# Nanobody substitutions against a Collinsella RelE/ParE family toxin

A binder at this site has to cover hydrophobic side chains lying between an acidic helix and an arginine-bearing strand, and so must accommodate both charges around a nonpolar patch. The target was a type II toxin-antitoxin system RelE/ParE family toxin from Collinsella, possibly a single domain of it, and the binder was a 113-residue nanobody. All structures and effects described here were computed, and none was measured.

Target sequence: MTYRIRVVPALTERLGEITTYIRDDLGLPKSASMLYDDLEAKFAVIEEFPRAYMVDKDASRAIGEEIRGVSIRSFKLLYWIDDAEQTVLAFAILFRGEDPKALSKNTFLL

Starting nanobody: DVQLQASGGGSVQAGGSLRLSCVASQNIVIFYEMGWYRQVPGSQRERVALIRYRRTDYAGSVEGRFTISRDNAKNSIYLQMNNLKPEDSAVYYCRAEQWGTYWGQGTQVTVSS

This is the structural model for those sequences.
Amino acid sequence: MTYRIRVVPALTERLGEITTYIRDDLGLPKSASMLYDDLEAKFAVIEEFPRAYMVDKDASRAIGEEIRGVSIRSFKLLYWIDDAEQTVLAFAILFRGEDPKALSKNTFLL
Amino acid sequence: DVQLQASGGGSVQAGGSLRLSCVASQNIVIFYEMGWYRQVPGSQRERVALIRYRRTDYAGSVEGRFTISRDNAKNSIYLQMNNLKPEDSAVYYCRAEQWGTYWGQGTQVTVSS
Repeated sequence: MTYRIRVVPALTERLGEITTYIRDDLGLPKSASMLYDDLEAKFAVIEEFPRAYMVDKDASRAIGEEIRGVSIRSFKLLYWIDDAEQTVLAFAILFRGEDPKALSKNTFLL
Repeated sequence: DVQLQASGGGSVQAGGSLRLSCVASQNIVIFYEMGWYRQVPGSQRERVALIRYRRTDYAGSVEGRFTISRDNAKNSIYLQMNNLKPEDSAVYYCRAEQWGTYWGQGTQVTVSS
């Protein structure tokens, strides 16, 4: 049974900013491409096994929902599982070690 | 809003090859279910190929001849069409789906005997 992954627009924009910075400002187009490849691989796992990656306790406390995180290079992608809709909502990407205290339920709502 | 620009159609003889391209206006290709559909006049659009992350799905009539691929850095998907047959003639549409369904304008593929 596979879940559908949905990505909130704010995360789409943030990932675009990160990859553009890596590709254009740092001059590392291969690294930007590899970030996408790694993300794609993690999404493929999550789609089939949404609970494969650990609960992020700090993000969960900040939001008030069970939030899971997966490492992608120097970032952590955060997602929430909606079992009723068989949907995973990917909503944030943090630099590894970044404090999730600013996160809230509004992060889901766009 | 999501905008899709399809290109690469044309005329080719049976047995030939064509490569279709679809460029999205936003950095969405990795996140959306993307695909190609085709339509002949008087019929409904039919699925040709879909891609979602590492999963691909093909209509039986094109499996083994067509290949869908994704280039996330160029925010694009492609359809490599080999060993084309007259029955592959159609208008081909690029499609993206996540929060809603988005269609590109069609590109005509014509395969002559």

Residues are numbered sequentially along each chain, not by an antibody scheme. Each step made one substitution in the nanobody and was compared with the running best, initially the starting design.

## CDR1 and the target helix

The binder was first altered by I30->F, and its predicted grip on the target stayed about as it was. In CDR1, I30 had packed against target Y36, L39 and E40. Phenylalanine also reached target F43, but binder F31 lost contact with L39, so the larger side chain may simply have redistributed the packing.

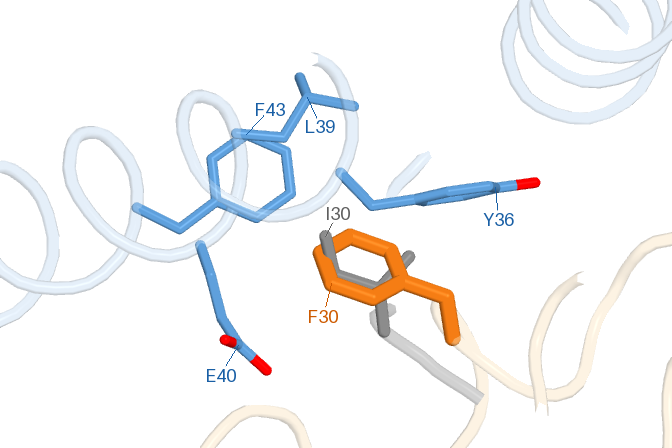
I30->F beside target Y36, L39, E40 and F43, with the old side chain gray, the new one orange and target residues blue. Here and below, any dashes link polar atoms that lie close in one sampled model; only those that persist from model to model count as bonds in the text.

Predicted binding, given N27->Q, stayed level. Both amides hydrogen-bonded to target Y36, suggesting that this CDR1 position had room for an extra methylene.

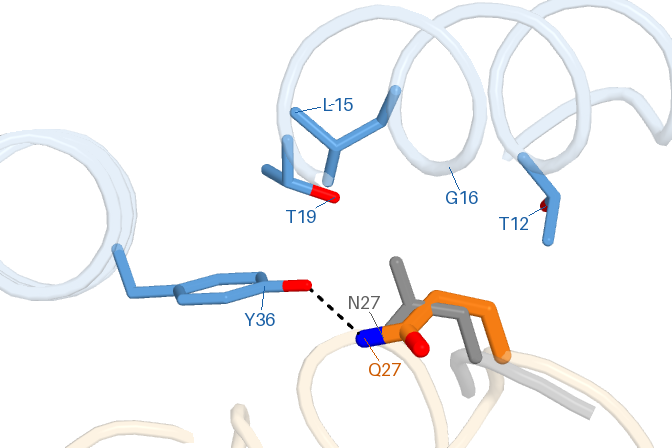
N27->Q with target T12, T19 and Y36.

## CDR3 and CDR2 across the strand and helix

With Q98->V, predicted binding went down. In CDR3, Q98 had packed on target R6 and V7, hydrogen-bonding to R6 through its own main chain and also to the backbone of V7. The variant could not be placed reliably, but valine lacks the polar side chain that probably suited this strand edge.

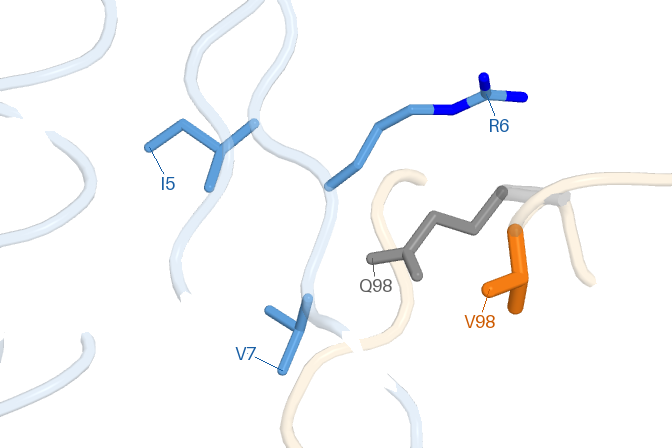
Q98->V, laid onto the earlier pose, with target I5, R6 and V7.

With R54->K, the computed affinity remained about where it was. The CDR2 arginine had rested on target E40 and A41. Lysine formed a salt bridge with E40 but no longer touched A41, and neighboring binder R52 and Y53 lost some packing, so the new ion pair brought no evident net gain.

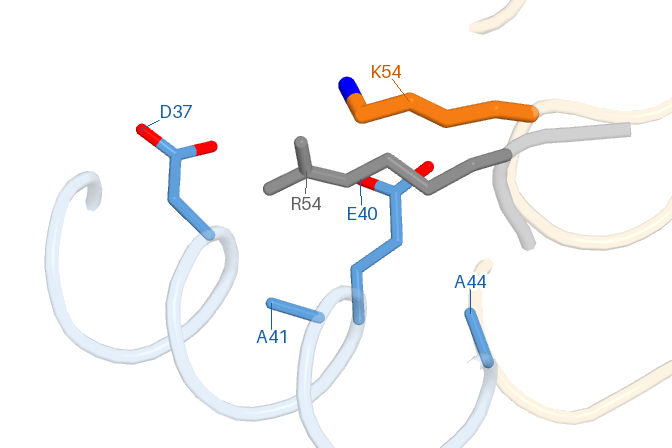
R54->K with target D37, E40, A41 and A44.

With G100->P in place, predicted binding fell. This CDR3 glycine had made no persistent target contact, and the variant had no dependable pose, so contacts did not explain the result. Proline may have restricted the backbone next to binder W99, which packed on target R6, V7 and L89.

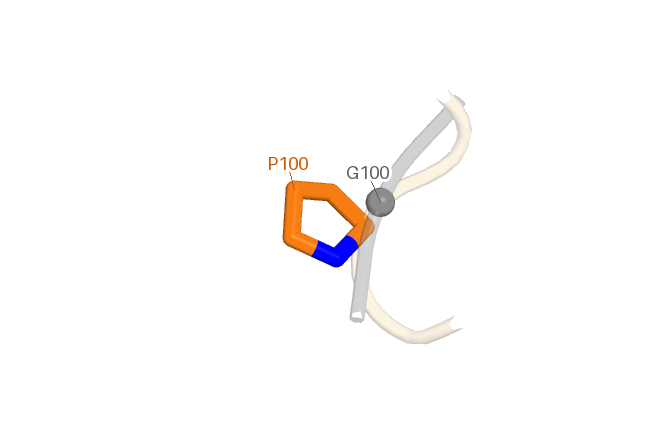
G100->P, with no target residue close enough to be drawn.

In modelled binding, the R52->E variant was impaired. R52 in CDR2 had packed against target E47 and formed a salt bridge with it. No convincing complex emerged after the charge reversal, plausibly because two carboxylates would now face each other.

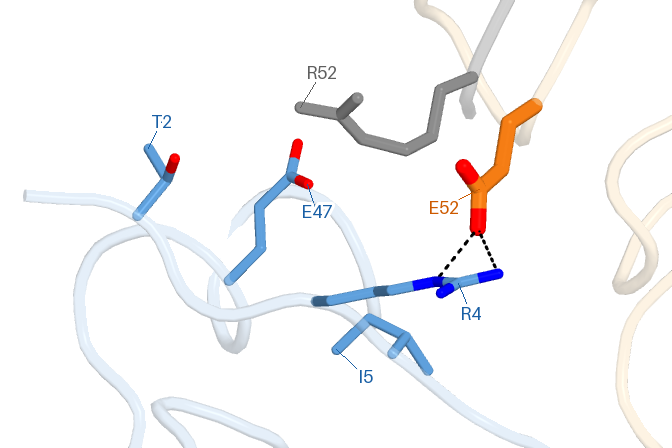
R52->E with target T2, R4, I5 and E47.

The next substitution, E97->V, loosened the predicted grip. E97 in CDR3 had formed a salt bridge with target R4. Without a reliable pose for the variant, losing that bridge could not be distinguished from the effect of putting a branched, nonpolar residue in the loop.

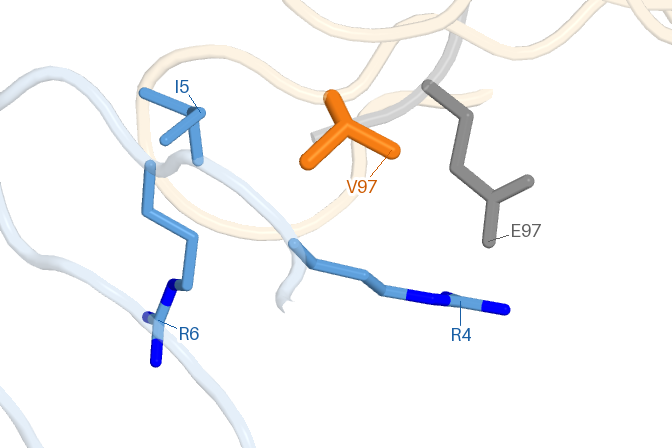
E97->V with target R4, I5 and R6.

## CDR2 and the acidic face

Given R55->Y, expected binding held level. The arginine had formed salt bridges with target E47 and E48, whereas tyrosine only grazed E47. Those bridges appeared dispensable, perhaps because solvent-exposed ion pairs contribute little net energy.

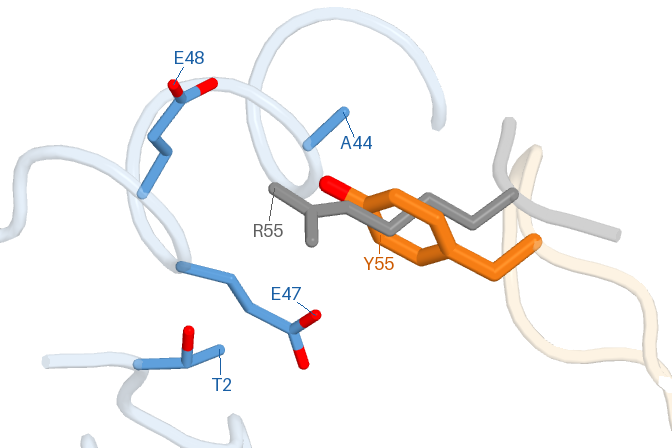
R55->Y with target A44, E47 and E48.

Predicted binding went down with Y53->R. The tyrosine had packed against target I5, F43 and E47, and the variant found no well-defined pose. Despite the nearby glutamate, a charged group was probably a poor match for the hydrophobic I5 and F43. No substitution had yet been retained.

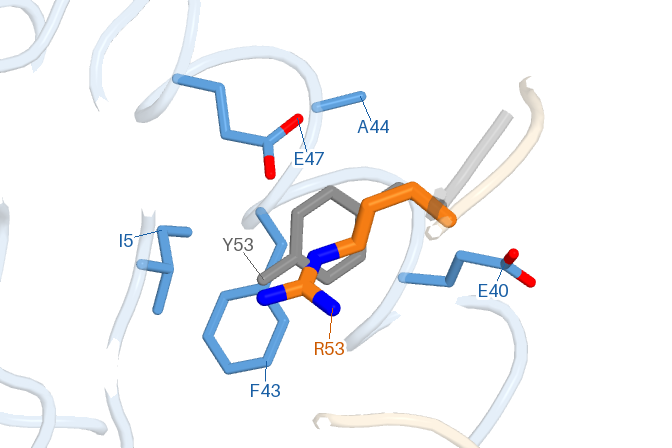
Y53->R with target I5, F43, A44 and E47.

With R54->G, the predicted affinity rose. The arginine's packing on target E40 and A41 gave way to a hydrogen bond from the glycine backbone to E40. Since lysine had made little difference, removing the long side chain may have let CDR2 sit closer or bend more easily. The gain came even though binder R52 now lay near the like-charged target R4. This variant became the running best, and G54 was carried forward.

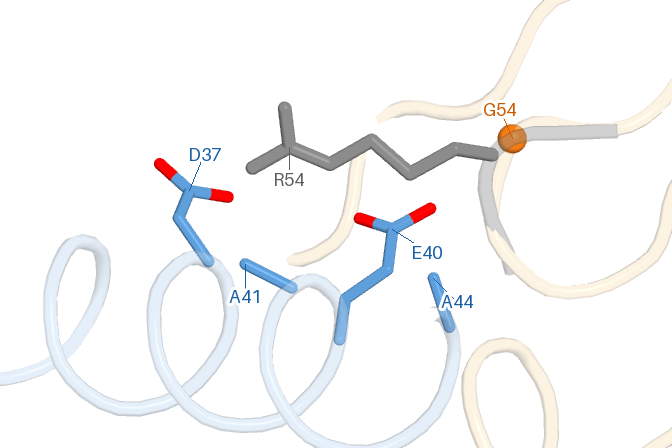
R54->G with target D37, E40, A41 and A44.

With Y53->V in place, computed binding was about level. In the running best, Y53 packed on target I5, F43, A44 and E47. Valine kept F43 and A44, while the G54 hydrogen bond and the bridge from binder R55 to E47 were lost, and framework A73 gained contact with target Y36. A small nonpolar residue evidently could suffice, although the tyrosine was kept.

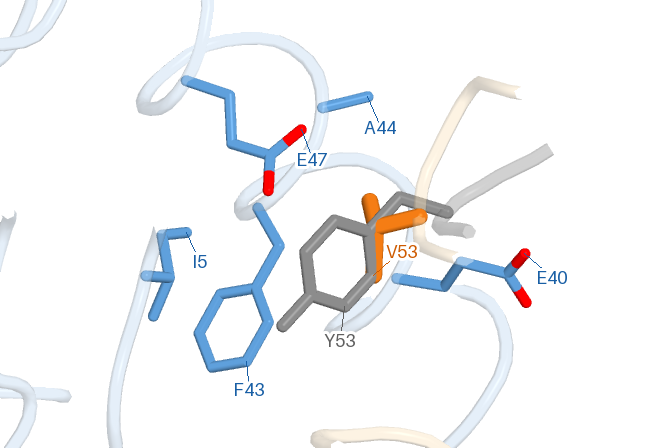
Y53->V with target I5, F43, A44 and E47.

## Around target Y36 and F43

The N27->D variant was essentially unchanged in predicted binding. The hydrogen bond to target Y36 was replaced by marginal contact with Y36 and R23, and binder Q98 traded its hydrogen bond to target V7 for one to R6. The original bond at position 27 therefore seemed to contribute little.

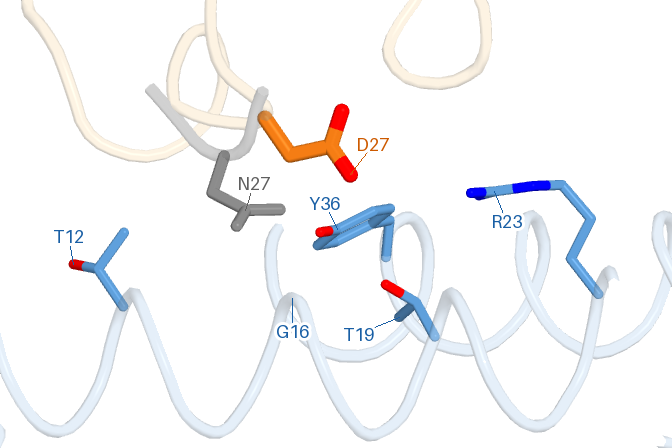
N27->D with target T19, R23 and Y36.

Y53->D greatly loosened the modelled grip, and no credible pose was obtained. Aspartate would remove the ring from target I5, F43 and A44 and bring a negative charge near E47, both probably unfavorable.

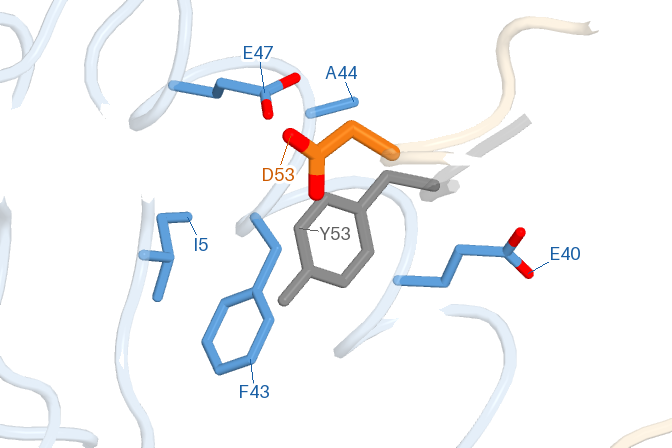
Y53->D, laid onto the earlier pose, with target I5, F43, A44 and E47.

Predicted binding, given Y53->K, dropped sharply, again without a settled pose. Arginine, aspartate and lysine had all been disfavored where valine was tolerated, suggesting that the patch at target F43 and A44 resisted burial of either charge.

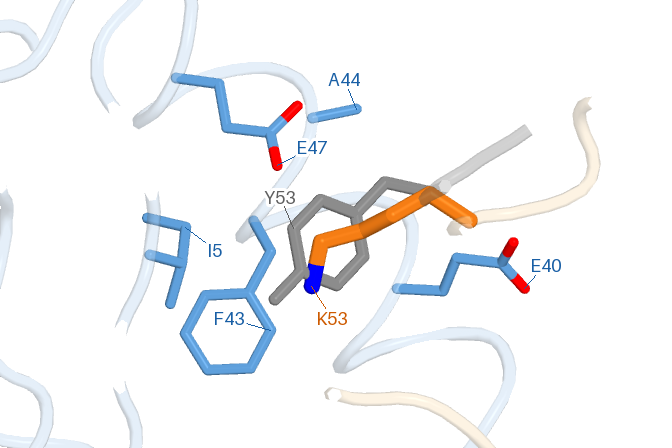
Y53->K with target I5, F43, A44 and E47.

With N27->H, computed binding stayed put. Like aspartate, histidine gave up the hydrogen bond and only brushed target R23 and Y36, and binder Q98 made the same exchange as before. Position 27 behaved as a tolerant site on the rim of the interface.

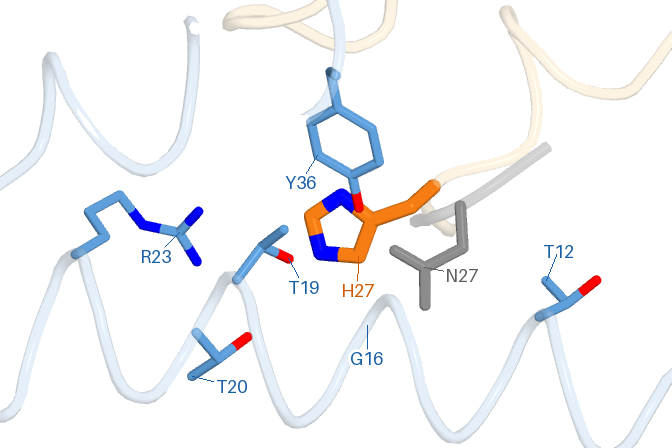
N27->H with target T19, R23 and Y36.

With I30->E, the predicted affinity fell steeply. In the running best, I30 packed on target Y36 and L39. The variant had no trustworthy pose, but the earlier tolerance of phenylalanine suggested that this surface needed a hydrophobic partner and accommodated a carboxylate poorly.

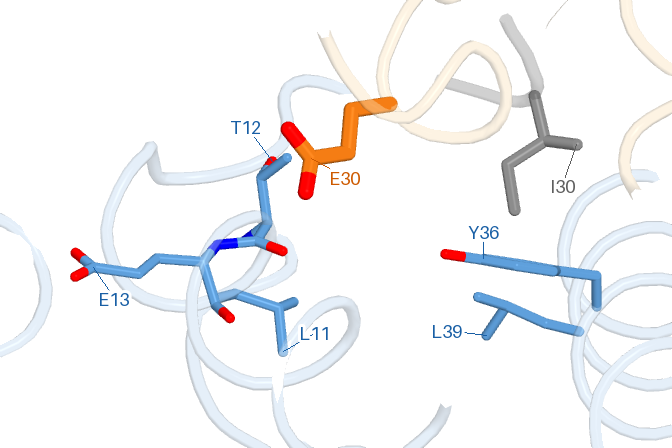
I30->E, laid onto the earlier pose, with target T12, Y36 and L39.

## CDR3 beside target R4

With E97->Q in place, predicted binding rose markedly, and the variant became the running best. In the G54 background, E97 had only just reached target R4, and glutamine made no lasting target contact. The pose shifted, however: binder V29 took over the packing on target Y36 and L39 from I30 and also met E40, while binder F31 left target V7.

Local contacts did not explain the gain. Glutamine, neutral but still polar and unlike valine unbranched at the beta carbon, may have allowed a better overall seating. The comparison with valine was imperfect because that substitution had been made with R54 still present.

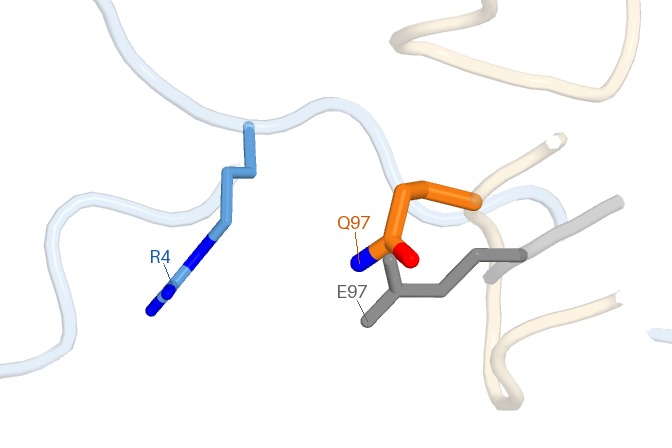
E97->Q with target R4.

## The resulting interface

The best design overall carried R54->G/E97->Q. Its predicted binding was far better than that of the starting nanobody, and its interface was modelled with confidence.

Final nanobody: DVQLQASGGGSVQAGGSLRLSCVASQNIVIFYEMGWYRQVPGSQRERVALIRYGRTDYAGSVEGRFTISRDNAKNSIYLQMNNLKPEDSAVYYCRAQQWGTYWGQGTQVTVSS

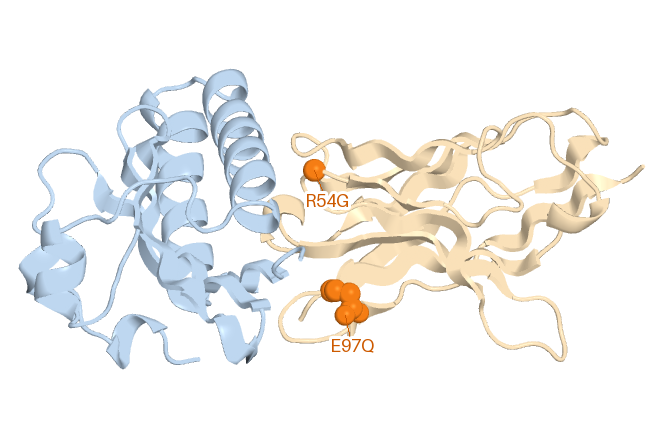
The whole final complex, with the target pale blue, the binder pale orange and side chains that differ from the start as orange spheres.

The predictions favored nonpolar cover for the target's hydrophobic surface. In the final model, binder V29 packed on target Y36, L39, E40 and F43, binder I30 on V7 and T12, and binder Y53 on I5, F43, A44 and E47. Along the target strand, binder Q98 hydrogen-bonded to I5 and R6, binder Y32 lay on R4 and I5, and binder W99 packed on R6, V7, L89 and L110. V29, Y32 and W99 were never varied, so their importance rested on contacts alone.

On the acidic helix, the predictions favored a positive residue at binder position 52, facing target E47, and glycine at 54, whose backbone also bonded to E47 in the final pose. Framework R70 and N72, both untested, engaged target E40. Binder positions 27 and 55 tolerated the changes tried, and glutamine was preferred at 97. The features to avoid were either charge at binder position 53, glutamate at 30 or 52, valine at 97 or 98, and proline at 100.